# Minibinder design against FlgC

The target is the flagellar basal-body rod protein FlgC from Planctomycetota.

Target sequence: MFRTIDIITSGLVSQRQRLNTIAENVANINTTRDAEGNTAPFQRRFVAFSAEKSDGKAAGVEYQVEKDTTSDPRRVYEPNHPDADGEGYVSYPNINLVTEFVNALEASRAYEANVVSFNTTQKIGDMALRILA

Starting binder: DDDDDDDDDAKFAAALNDQNESMIRFIFLAQRAVRAADDGDGDDYEEIQKEARAALLEFLADVLDHMDVLEAR

Co-folded model of the target and the binder:
């Protein structure tokens, strides 16, 4: 029972982190400069999962936020933009709103399923305590 | 069993309803963006994309708020 709760909790944390990463991508869909002020589009981020073990046994899901370095930037003709190149094009992050939306739905549904499992486990335990009382 | 569960259920339902409303708005704007792109209206497409981004950010905020309500239960 405690191992099951630990696994469900790690899933809740990882899905919340996935949603935060999606929100970061959407918020930065038009970001054309890096933190140093250089003309460089924001790189899309995603959560990568691994089955890390604390003592050689499964203890849950580990995650890392990684950057997508394989996608080409989206070029848009905006010659008046301060980050426009010599041809008048601005390089934007290759982030698709519909793709991010689908990923957000998946994370939301996975999170909700884990919450249902967690609540059911707690309600069963609470009912058992009341029966014993 | 307890009235706290009923209050949390009402908050849960309200949060889910907000999430559905923002989701429907995003889908509507995404469909409008496709129509604007098919019509070749670049200015209209750009405006719709701004609204779609805002709607998606609102949906994400609603989902995160819904998660906070779920954790409070």
């Amino acid at each position: 029972m405690f191992r099951t709760i630990d696994i469900i909790t790690s899933g809740l944390v990882s899905q919340r982190q996935r949603l935060n990463t999606i929100a970061e991508n959407v918020a930065n869909i038009n970001t054309t400069r890096d933190a140093e002020g250089n003309t460089a589009p924001f790189q899309r981020r995603f959560v990568a999962f691994s089955a890390e073990k604390s003592d050689g046994k499964a203890a849950g899901v580990e995650y890392q936020v990684e950057k997508d370095t394989t996608s080409d930037p989206r070029r848009v003709y905006e010659p008046n933009h301060p980050d426009a190149d010599g041809e008048g094009y601005v390089s934007y992050p290759n982030i698709n709103l519909v793709t991010e939306f689908v990923n957000a739905l998946e994370a939301s549904r996975a999170y909700e399923a884990n919450v249902v499992s967690f609540n059911t486990t707690q309600k069963i335990g609470d009912m058992a305590l009341r029966i014993l009382a | 069993d307890d009235d706290d569960d009923d209050d949390d259920d009402a908050k849960f339902a309200a949060a889910l309803n907000d999430q559905n409303e923002s989701m429907i708005r995003f889908i509507f704007l995404a469909q409008r963006a496709v129509r604007a792109a098919d019509d070749g209206d670049g200015d209209d497409y750009e405006e719709i994309q701004k609204e779609a981004r805002a709607a998606l950010l609102e949906f994400l905020a609603d989902v995160l708020d819904h998660m906070d309500v779920l954790e409070a239960r």

All structures and binding effects here are model predictions, and experiments might show otherwise.

## 1. Q19L/E71I

Binder Q19, in helix 1, grazes target S108. Binder E71, in helix 2, forms a salt bridge with target R16 and a hydrogen bond with target Y111. The calculation disfavors the variant and cannot place it reliably. Isoleucine can make neither polar bond, though Q19L may also contribute.

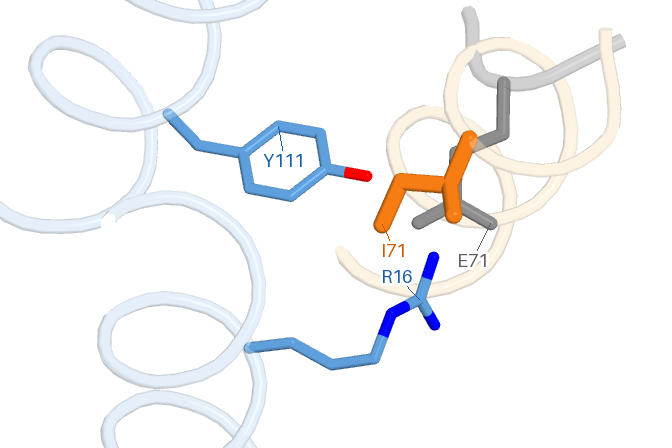
E71I overlaid on the earlier pose near target R16 and Y111, with the old side chain gray, the new one orange and target residues blue. Dashes in these pictures mark polar contacts in a single prediction; the text goes by what most predictions agree on, which may be fewer bonds.

## 2. M67W/L70Y

In binder helix 2, M67 lies against target R16, L19 and Y111, and L70 against target V115. By the model, this variant is less likely to bind. Its placement is uncertain, perhaps because the larger rings crowd the target.

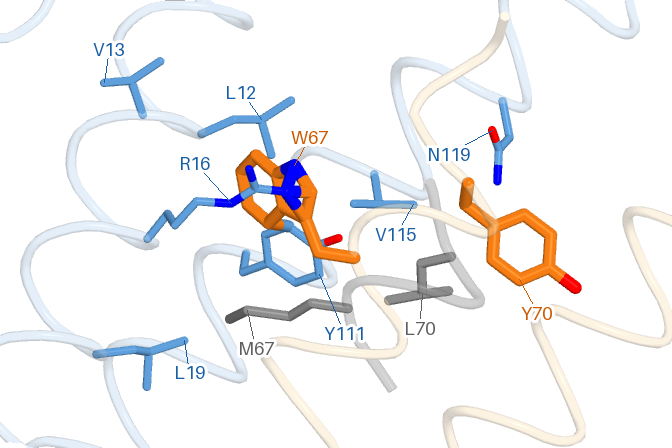
M67W/L70Y near target R16, L19, Y111 and V115.

## 3. D6E/S22T/R53Q/M67N

Binder D6 and S22 make no lasting contact. Binder R53, in helix 2, hydrogen-bonds to the backbone of target V26 and A27 and touches I29, while binder M67 meets target R16, L19 and Y111. The combination is disfavored. No dependable binding geometry emerges, and no single mutation can be blamed.

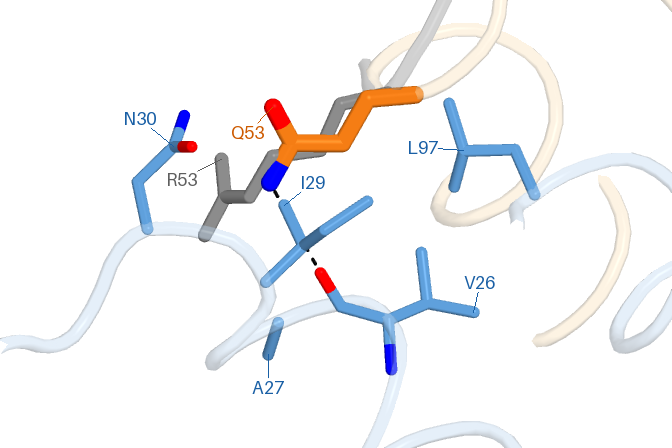
R53Q near target V26, A27 and I29.

## 4. V34S/E71F

Binder V34 sits off the interface in helix 1, and E71 bonds with target R16 and Y111. The model rates the variant more likely to bind, making it the best design so far.

S34 stays off the interface, while F71 settles against target L12 and F118. Binder L64 gains contact with target R16, and binder R73 no longer sits near the like charge of target K123. Covering nonpolar surface plausibly outweighs the lost polar bonds, although E71F is not tested alone.

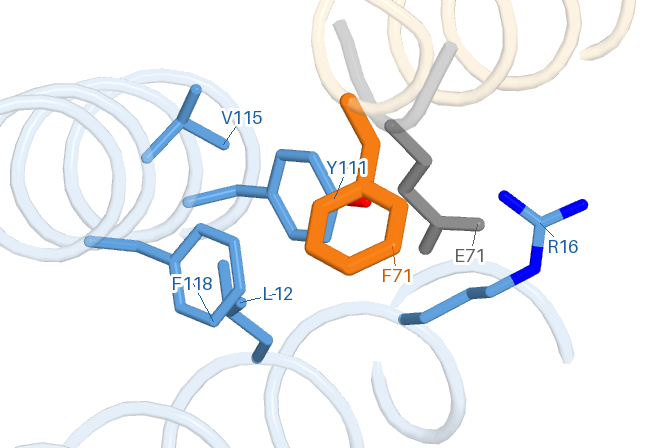
E71F near target L12, R16, Y111 and F118.

## 5. M23Q/M67N

Binder M23, in helix 1, rests on target F101, and M67 now touches target L19 and Y111. The calculation disfavors this pair. Q23 keeps the F101 contact, whereas N67 reaches only Y111. Losing nonpolar contact may cost something in this particular sequence, but the two effects cannot be separated.

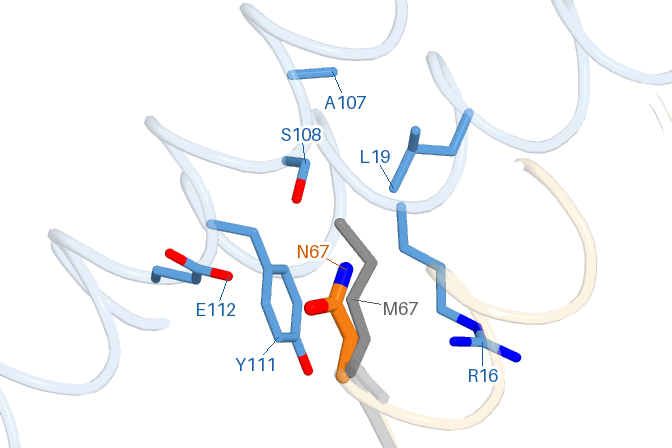
M67N near target L19 and Y111.

## 6. M67D/F71L

Binder M67 contacts target L19 and Y111, and F71 covers target L12 and F118. Binding becomes less likely, by the model.

D67 keeps Y111 and forms a salt bridge with target R16, but L71 only brushes L12 and Y111. Binder L70 loses target E112, while binder F59 gains target A104 and binder L64 gains a backbone hydrogen bond to R16. These gains may not repay the loss of the aromatic ring.

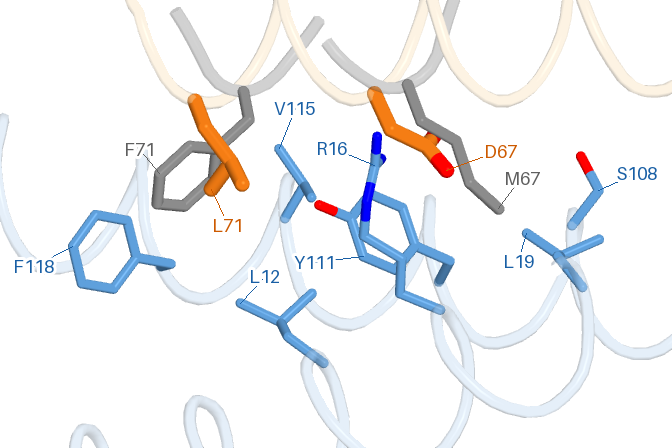
M67D/F71L near target L12, R16, Y111 and F118.

## 7. L57I/L64A/M67A/F71Q

Along binder helix 2, L57 touches target V26 and A27, L64 meets R16 and L19, M67 meets L19 and Y111, and F71 meets L12 and F118. The variant is strongly disfavored. The model finds no convincing arrangement, probably because so much nonpolar surface disappears at once.

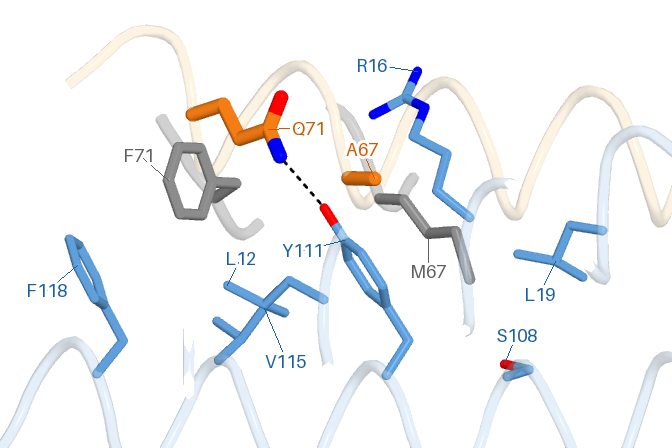
M67A/F71Q near target L12, L19, Y111 and F118.

## 8. D2N/R53Q

Binder D2 has no stable target contact, and R53 now leans on target I29 and L97. The predicted likelihood of binding is about the same, so the mutations are not kept. N2 stays off the interface. Q53 retains both contacts and hydrogen-bonds to the backbone of target V26, suggesting that this site does not need a positive charge.

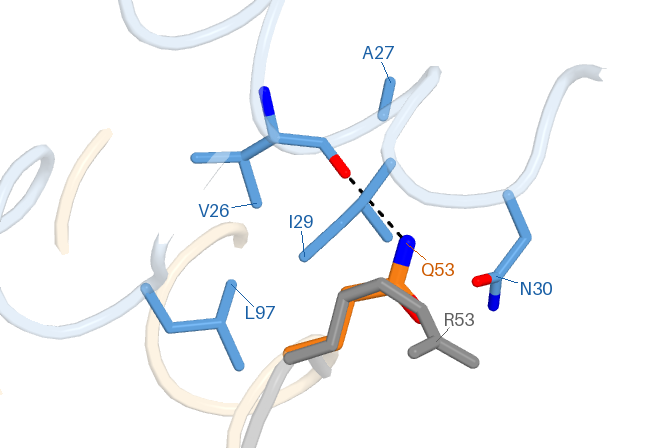
R53Q near target V26, I29 and L97.

## 9. R53Q/H66F

Binder R53 touches target I29 and L97, while H66, also in helix 2, skims target E112. The calculation favors this variant, which becomes the best design so far.

Q53 again bonds to the V26 backbone and touches I29, and F66 makes no persistent contact. Since R53Q brought no gain alongside D2N, H66F or the pairing may matter, but the contacts do not show how.

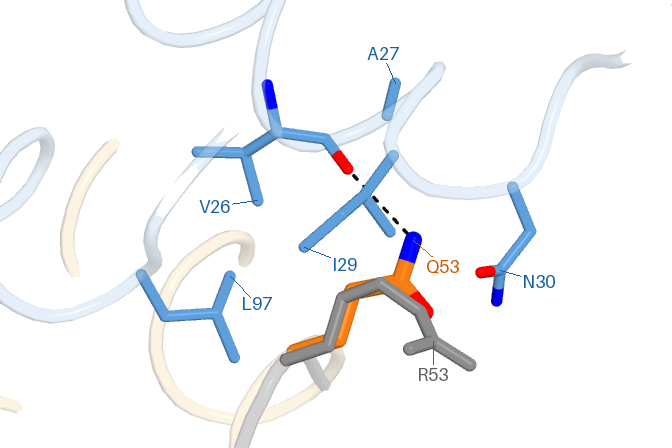
R53Q beside target V26, A27 and I29.

## 10. N17R/M67N

Binder N17, in helix 1, is off the interface. Binder M67 contacts target L19 and Y111, with a backbone hydrogen bond to the latter. By the model, the variant is more likely to bind, and both mutations are carried forward.

R17 makes no lasting contact, and N67 touches only Y111, so the contacts leave the gain unexplained. M67N also appears in disfavored variants 3 and 5, so its effect may depend on the surrounding sequence, or N17R may supply the benefit.

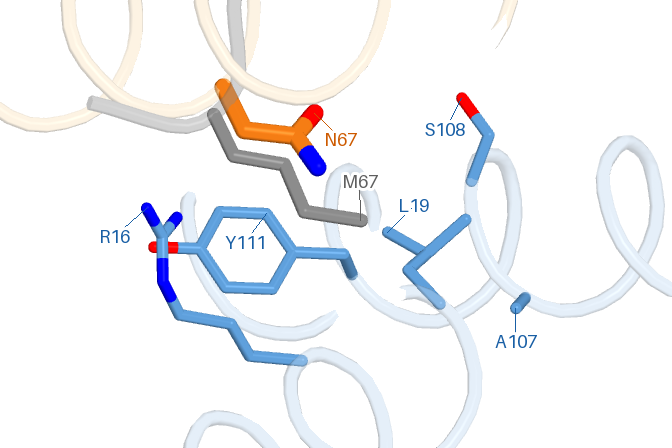
M67N beside target R16, L19 and Y111.

## 11. F26W/L56W

Binder F26, in helix 1, and L56, in helix 2, both press against target L97 and F101, and L56 also reaches target V26. The model finds this variant much less likely to bind and cannot settle its position. The tryptophans are probably too bulky together for this shared patch.

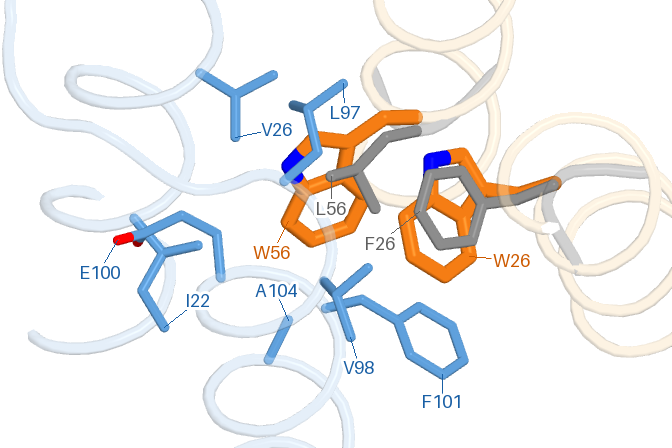
F26W/L56W near target V26, L97 and F101.

## 12. Q19K/Q53H/L70I/F71A

Binder Q19 grazes target S108, and Q53 bonds to the target V26 backbone beside I29 and L97. Binder L70 touches target E112 and V115, and F71 covers target L12, V115 and F118. The calculation disfavors the set.

K19 gains a salt bridge with E112, while H53 and I70 preserve their predecessors' contacts and add a little. A71, however, only skims target Y111, and binder L64 loses target R16. Uncovering the patch beneath F71 is the likeliest cost.

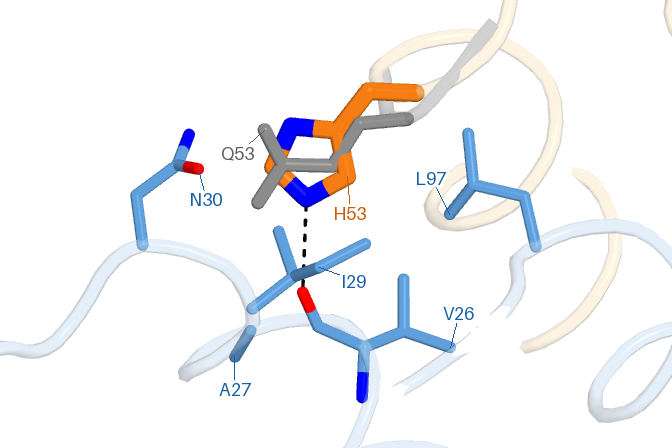
Q53H near target V26, I29 and L97.

## 13. A30I/L56Y

Binder A30, in helix 1, lightly touches target V98, and L56 sits among target V26, L97 and F101. Binding is far less likely, by the model, and no reliable complex emerges. As in variant 11, a large ring at position 56 may not fit, though the bulkier I30 could also interfere.

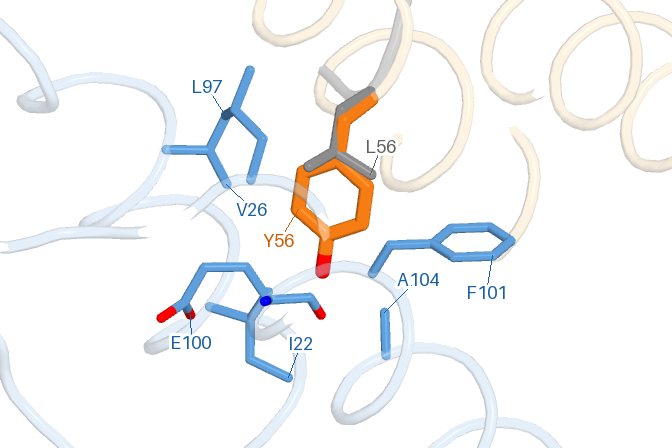
L56Y overlaid on the earlier pose near target V26, L97 and F101.

## 14. L57V/L70F

Binder L57 lies against target V26 and A27, and L70 against target E112 and V115. The calculation strongly disfavors the pair and leaves its placement unresolved. Valine is shorter and less suited to a helix than leucine, while a ring at position 70 may crowd the target, as suspected in variant 2.

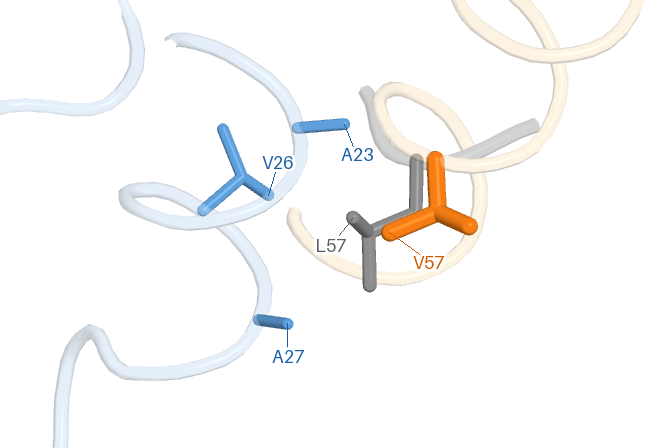
L57V near target A23, V26 and A27.

## 15. D1N/M23Q/I27T/F28D

Binder M23 and I27 both touch target F101 from helix 1, while D1 and F28 make no stable contact. The model rates this variant more likely to bind, so it becomes the best design so far.

Q23 and T27 still meet F101, and N1 and D28 stay off the interface. Replacing possibly exposed nonpolar side chains may help, but the contacts offer no explanation. M23Q was also in disfavored variant 5, so it cannot be credited by itself.

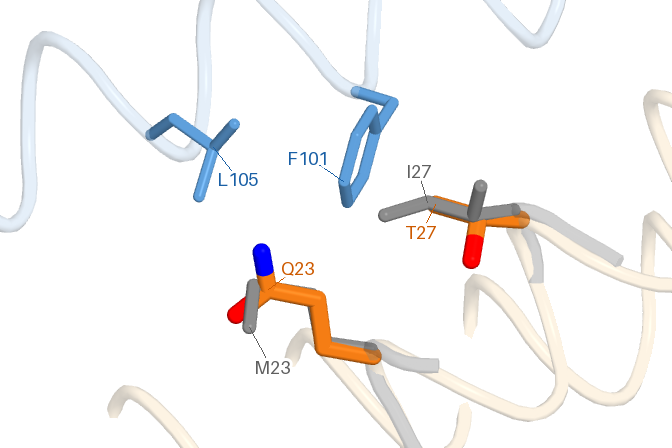
M23Q/I27T near target F101 and L105.

## 16. A14I/L70I

Binder A14, in helix 1, is off the interface, and L70 touches target E112 and V115. The calculation shows essentially no preference, and the mutations are not kept. I14 makes no lasting contact and I70 meets the same partners as leucine, suggesting that either aliphatic shape fits.

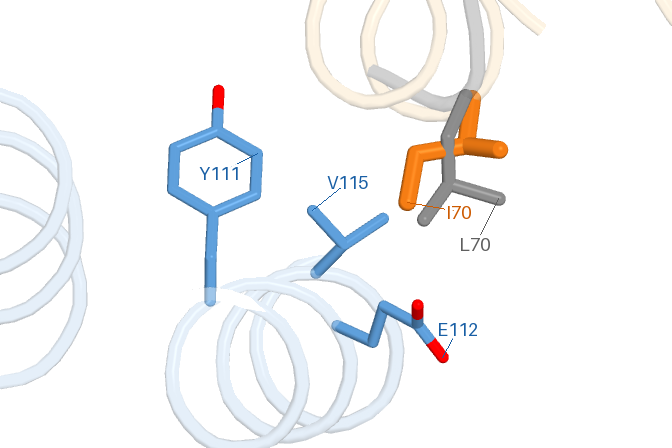
L70I near target Y111, E112 and V115.

## The final design

Variant 15 is the best overall and, by the model, is far more likely to bind than the starting design, with a confidently predicted interface. It carries D1N/N17R/M23Q/I27T/F28D/V34S/R53Q/H66F/M67N/E71F.

Final binder: NDDDDDDDDAKFAAALRDQNESQIRFTDLAQRASRAADDGDGDDYEEIQKEAQAALLEFLADVLDFNDVLFAR

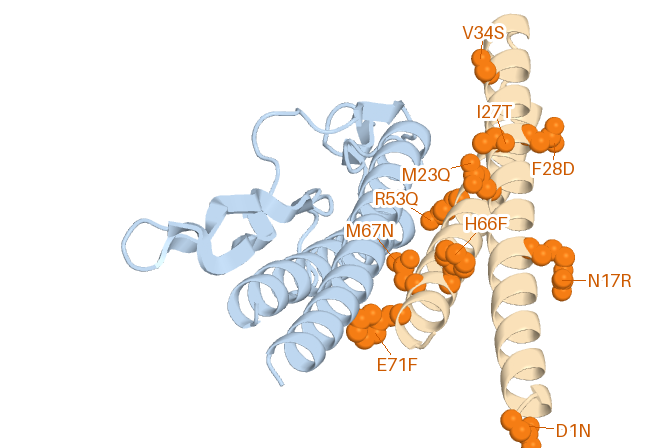
The final complex, with the target pale blue, the binder pale orange and side chains that differ from the start as orange spheres.

## What FlgC wants from a binder

The predictions favor a largely nonpolar face, supplied mostly by binder helix 2. Binder F26, L56 and F59 gather around target F101, reaching target V26, L97 and L105 as well. Binder L57 and L60 cover target I22, A23, V26 and A27, and binder V63 and L64 cover target L19. Further along, the model favors phenylalanine at binder position 71, over target L12, V115 and F118, with leucine or isoleucine at position 70.

Polar side chains suit selected sites. Binder Q53 hydrogen-bonds to the target V26 backbone, and binder D68 forms a salt bridge with target R16. Binder Q23, T27 and N67 are tolerated against target F101 and Y111 in the final sequence, though Q23 and N67 also occur in disfavored variants.

The predictions argue against large rings at binder positions 56, 67 and 70, tryptophan at 26, β-branched residues at 57 and smaller replacements for F71. New salt bridges do not rescue variants that lose that ring. Every variant combines mutations, so these preferences are inferences about individual positions.